# Changing a minibinder against a TPM domain-containing protein

The target was a TPM domain-containing protein from Betaproteobacteria.

Target sequence: MQLKRALKHLCTPDFVALKAFPAATLDRIEQAIGCSERTHRGELRFALEAGMEPVDVLRGMTPRDRALQLFAALRVWDTEENSGVLVYLQLVDRRIEIVADRGIARLVAQAQWDAICRRMEAAFRGGDFVGGTLAAVGEITQLLAQHFPAGDANPDELPDRPAIIA

Starting minibinder: SRAAMLEYFRALLANMIKFESRLIDVRARVRAEGDGEDERSEAQFLSDLIQTMKRLIRGLQGWLARQ

All structures and binding outcomes described here were computed, not measured.

## Round 1: N15I

According to the prediction, N15I made the binder far worse at holding the target. On the binder's first helix, N15 had hydrogen-bonded to the backbone of target L10. An isoleucine side chain cannot make that bond, which may be why the variant had no reliable bound pose. The starting design remained the running best.

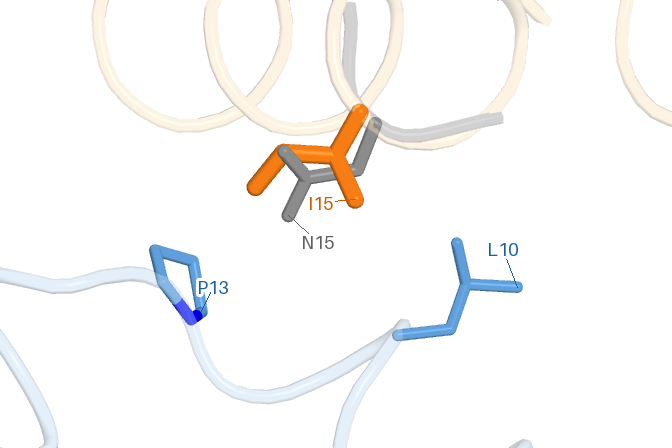
N15I laid onto the earlier pose near target L10 and P13, with the old side chain gray, the new one orange and target residues blue. Throughout, dashed lines are the polar contacts of just the one model drawn; the description keeps to bonds found in a majority of the models.

## Round 2: L12I

Under L12I, predicted affinity for the target went down sharply. Binder L12, also on the first helix, had rested against target L10 and C11, whereas the variant could not be placed with confidence. Isoleucine is just as hydrophobic but branches closer to the backbone, so shape probably mattered here. Leucine stayed.

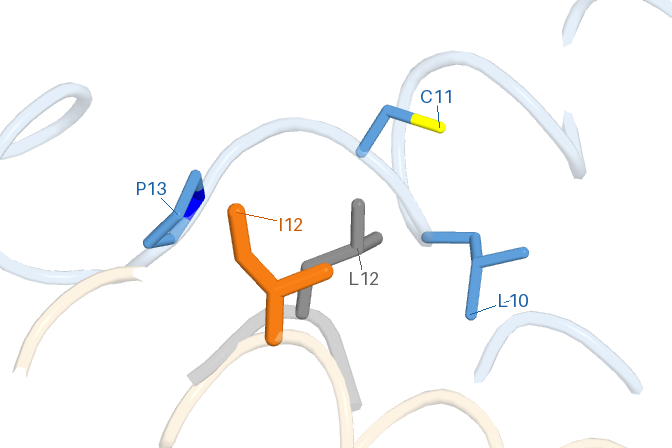
L12I laid onto the earlier pose, with target L10, C11 and P13.

## Round 3: M16Q

The computed binding outcome for M16Q, compared with the running best, was a large loss. Binder M16 had lain against target L10, one helical turn beyond binder L12. Glutamine has a similar reach but a polar tip, likely a poor match for a leucine surface. No dependable pose emerged, and the change was dropped.

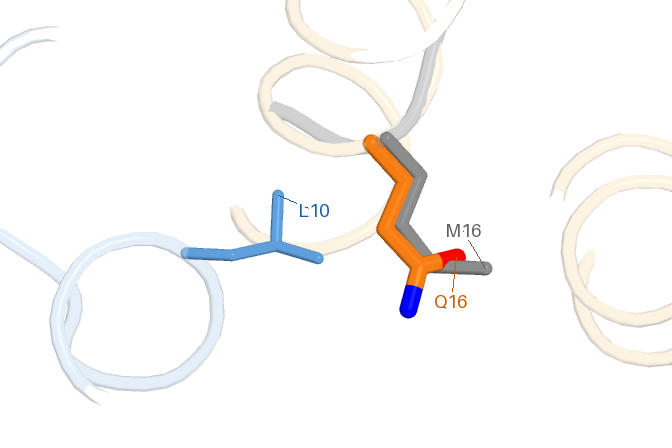
M16Q laid onto the earlier pose, with target L10.

## Round 4: A4K

For the A4K variant, modelled affinity declined steeply. Near the start of the first helix, binder A4 had only grazed target F15, and with lysine the binding position became uncertain. So faint a contact did not explain so large an effect. Alanine was retained.

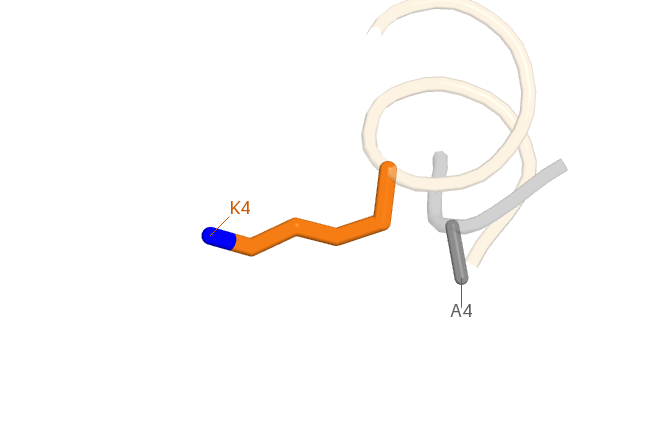
A4K laid onto the earlier pose, with no target residue close enough to draw.

## Round 5: G59A

With G59A engineered into the binder, the target was expected to find it a tighter partner. Position 59, on the binder's second helix, made no lasting contact with the target before or after. Alanine favors a helix more than glycine does, so the gain may have come from a steadier fold. This variant became the running best.

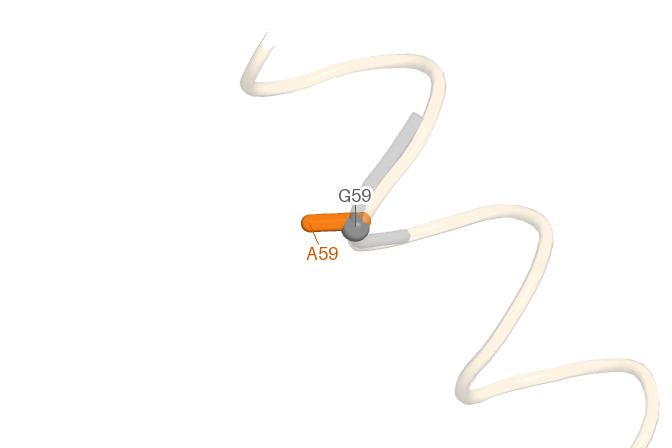
G59A, with no target residue close enough to draw.

## Round 6: R22Y and F45N

The prediction was that R22Y with F45N left the binder much less able to hold the target. On the first helix, binder R22 had formed a salt bridge with target E53 and leaned on target V55. On the second, binder F45 had covered target M1. The pair removed a positive charge and replaced a hydrophobic ring with a small amide, and no convincing pose remained. Neither change could be blamed individually, and both were discarded.

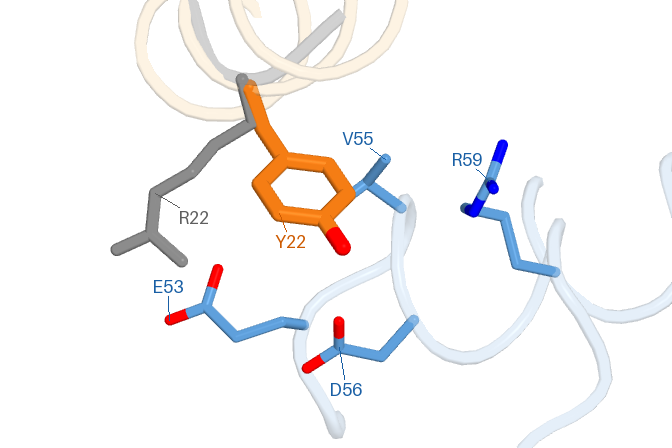
R22Y laid onto the earlier pose, with target E53, V55, D56 and R59.

## Round 7: Y8E

Under Y8E, computed affinity fell a long way. Binder Y8, on the first helix, had hydrogen-bonded to the backbone of target C11 while packing against target P13. Glutamate has neither a ring to lay against proline nor a hydroxyl to donate a hydrogen bond, which plausibly accounted for the lack of a reliable pose. Tyrosine stayed.

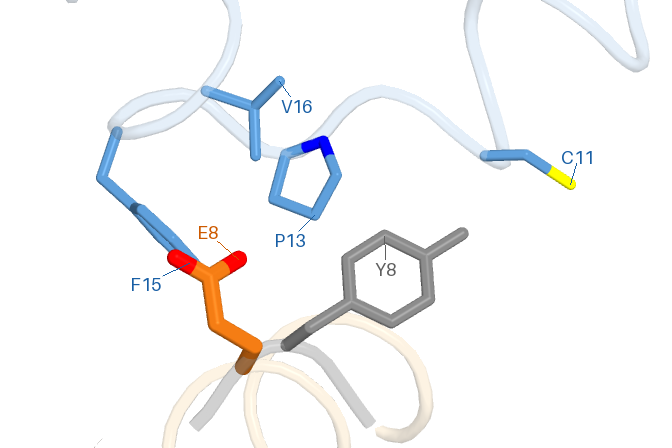
Y8E laid onto the earlier pose, with target C11, P13, F15 and V16.

## Round 8: R22D

Against the running best, the predicted binding outcome for R22D was a gain. Aspartate kept the contact with target V55 but gave up the salt bridge to target E53, placing a like charge near it. Elsewhere, binder L46 reached target M1, while binder L12 lost touch with target L10. These contacts did not readily explain the gain, but the salt bridge was evidently dispensable in the model. R22D joined G59A in the running best.

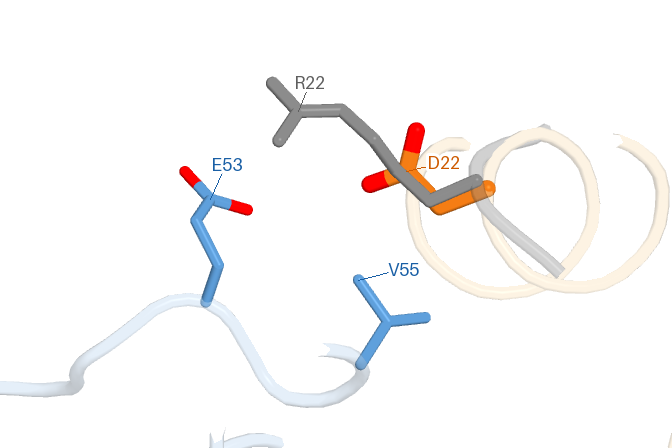
R22D, with target E53 and V55.

## Round 9: G62E

For the G62E variant, predicted affinity held about steady. Neither glycine nor glutamate at this site on the binder's second helix made a persistent target contact. Replacing a helical glycine was thus no guarantee of a gain, and the change was not kept.

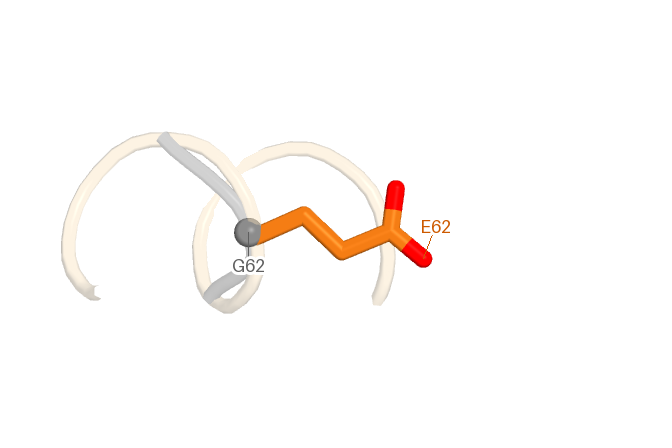
G62E, with no target residue close enough to draw.

## Round 10: K18R and F45L

With K18R and F45L built in, the binder was modelled as a looser partner for the target. At position 18 on the first helix, arginine preserved lysine's salt bridge to target E53. Binder F45 had spanned target M1 and L58, but leucine reached only M1. Binder E42 and L46 also lost target M1, and binder V26 lost target V55. The thinner packing suggested that leucine was too small, although the two changes were not tested apart. Neither was carried forward.

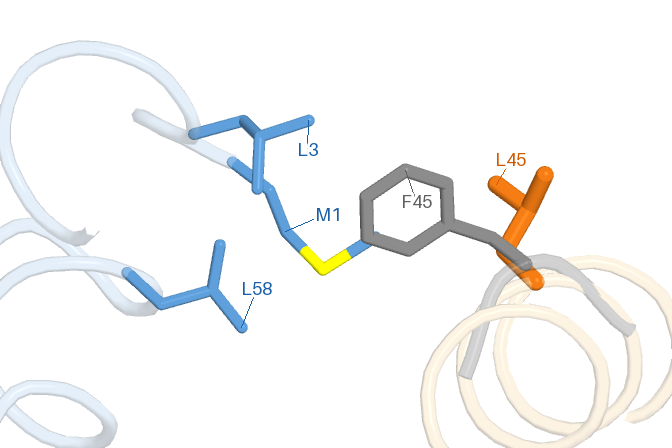
F45L, with target M1, L3 and L58.

## Round 11: F9N

According to the prediction, F9N made the binder no better or worse at holding the target. Although it sat beside binder Y8 on the first helix, position 9 had no stable target contact with either side chain, which probably explained the tolerance. The running best was unchanged.

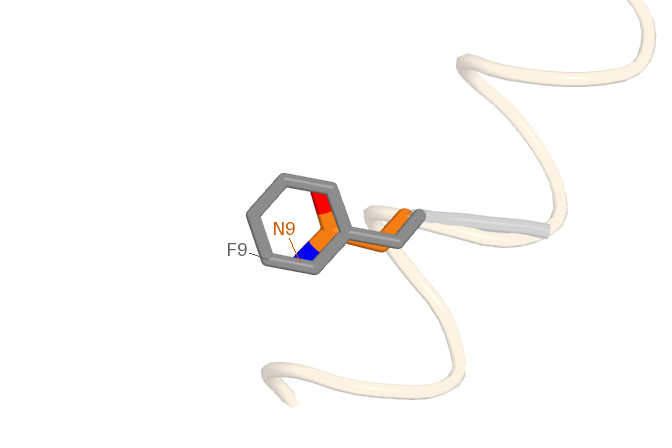
F9N, with no target residue close enough to draw.

## Round 12: N15R and V30Q

Under N15R and V30Q together, modelled affinity went up. Where binder N15 had bonded only to the backbone of target L10, arginine hydrogen-bonded to the backbones of target H9, L10 and M52 and packed against target L10 and P13. Its long chain and donor-rich tip appeared well suited to gathering backbone carbonyls, something isoleucine could not do. Farther along the first helix, binder V30 had brushed target R59, while glutamine made no lasting contact.

Binder Y8 also gained packing against target C11 and F15, and binder L12 regained target L10. In exchange, binder E7 lost target F15, and binder L23 and V26 lost target V55. The contacts pointed toward arginine, but no variant separated the two changes. Both entered the running best.

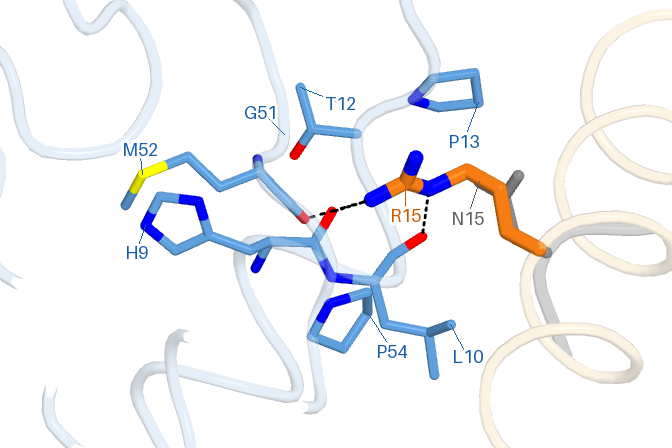
N15R, with target H9, L10, T12, P13, G51, M52 and P54.

## Round 13: D22E

Measured against the running best, the predicted outcome for D22E was a heavy loss of binding. Glutamate still touched target V55 and no longer sat close to target E53, but the pose shifted. Binder F19 picked up target L3, A6 and L7, while binder Y8 lost its packing on target C11 and F15, and binder A11 left target P13. That loosening may have outweighed the new contacts. Length alone did not explain the shift, since the longer arginine had been accommodated here. Aspartate stayed.

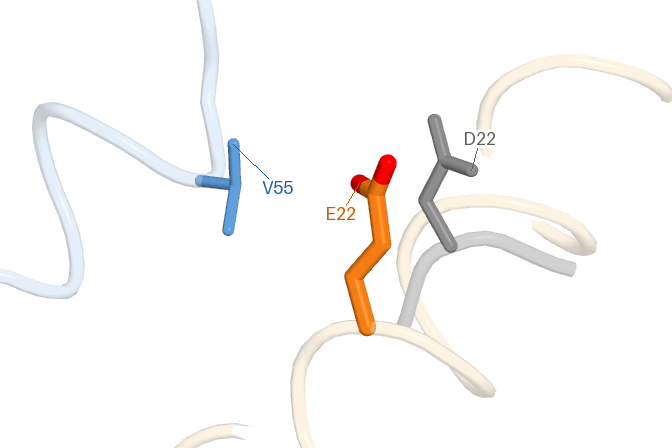
D22E, with the old binder laid onto the new pose and target V55 drawn.

## Round 14: K18D and F19L

For the variant carrying K18D and F19L, computed affinity declined greatly. Binder K18 had paired with target E53, whereas aspartate, sharing that residue's charge, made no sustained contact. Next to it, binder F19 had sat on target L10, P54 and V55; in a shifted pose, leucine met target L7, P54 and L58.

Binder L23 gained target L58, and binder E42 and L46 gained target L3, but binder Y8 lost its hydrogen bond and its packing at target C11 and P13. Either change could have driven the movement, and both were set aside.

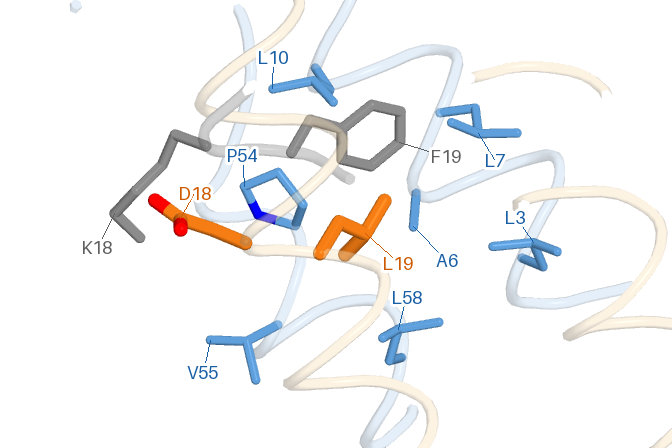
F19L and K18D, with the old binder laid onto the new pose and target L3, A6, L7, L10, P54, V55 and L58 drawn.

## Round 15: F19L and F45Q

Given F19L and F45Q, the binder was expected to be a far looser partner. This time leucine kept binder F19's contacts with target L10, P54 and V55. Binder F45 had covered target M1, L3 and L58, but glutamine merely skimmed L3. Binder L46 gained target L3, binder L49 moved from target L3 to L7, binder V26 left target R59, and binder K18's salt bridge disappeared. A polar amide on a hydrophobic patch seemed the likelier cause, though it was not isolated. Neither change was kept.

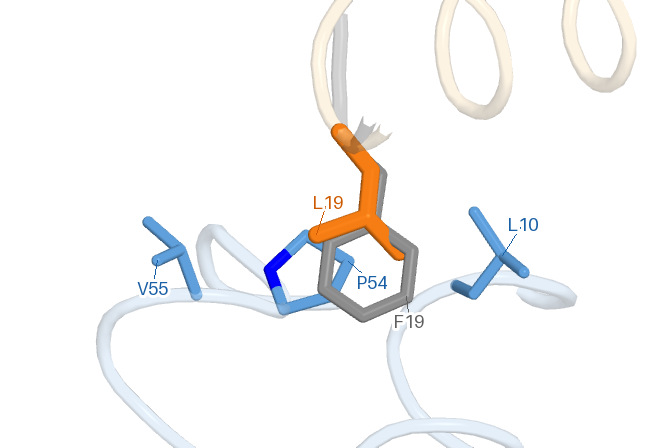
F19L, with target L10, P54 and V55.

## Round 16: F45Y

By the prediction, F45Y made the binder much worse at holding the target, and no trustworthy pose was found. Tyrosine added only a hydroxyl to the ring that had covered target M1, L3 and L58. That group may have been crowded or left without a polar partner. Phenylalanine stayed.

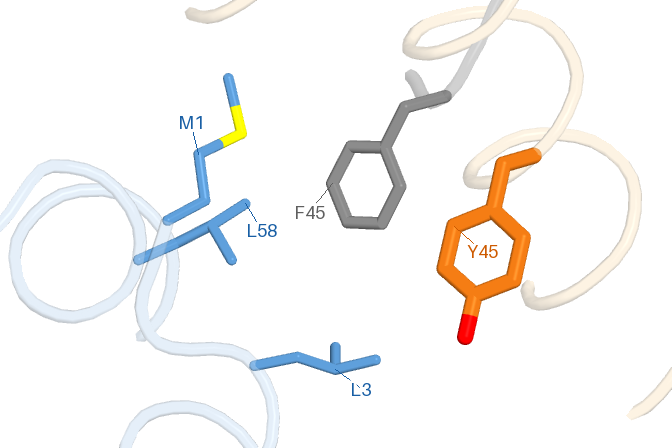
F45Y laid onto the earlier pose, with target M1, L3 and L58.

## The final design

The overall best came from round 12 and carried N15R, R22D, V30Q and G59A. It was predicted to bind far better than the starting design, with a confidently modelled interface.

Final sequence: SRAAMLEYFRALLARMIKFESDLIDVRARQRAEGDGEDERSEAQFLSDLIQTMKRLIRALQGWLARQ

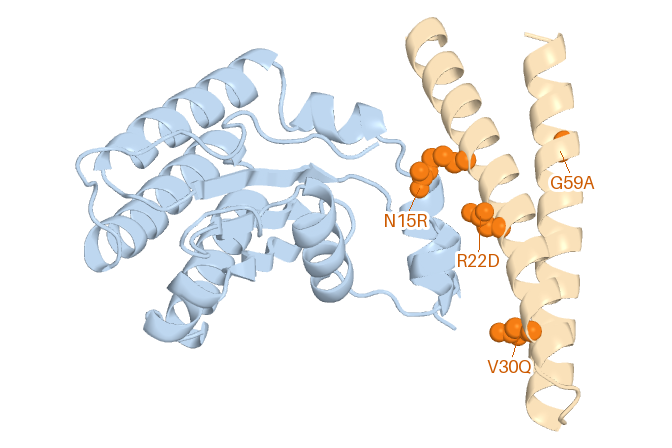
The final complex, with the target pale blue, the binder pale orange and side chains that differ from the start as orange spheres.

## What this target wants from a binder

The predictions favored a close fit between the binder's first helix and the target's stretch from H9 to F15. That meant tyrosine at binder position 8 for packing and a backbone hydrogen bond, leucine at 12 and methionine at 16 against target L10, and a hydrogen-bond donor at 15. Arginine, introduced alongside V30Q, filled that last role in the best design. Glutamate at 8, isoleucine at 12 or 15, glutamine at 16 and lysine at 4 were all strongly disfavored.

Farther along, the best design had a positive charge at binder position 18 facing target E53, and phenylalanine at 19 over target L10, P54 and V55, though neither position was varied alone. At 22, the predictions preferred aspartate to arginine and strongly disfavored glutamate, an order that charge pairing did not explain.

On the second helix, they favored phenylalanine at binder position 45 over target M1, L3 and L58, with binder E42, L46 and L49 packing nearby. Every variant with a smaller or more polar residue there fared worse, although only tyrosine was tested alone. Away from the interface, alanine was favored over glycine at binder position 59, while the changes at 9 and 62 made little predicted difference.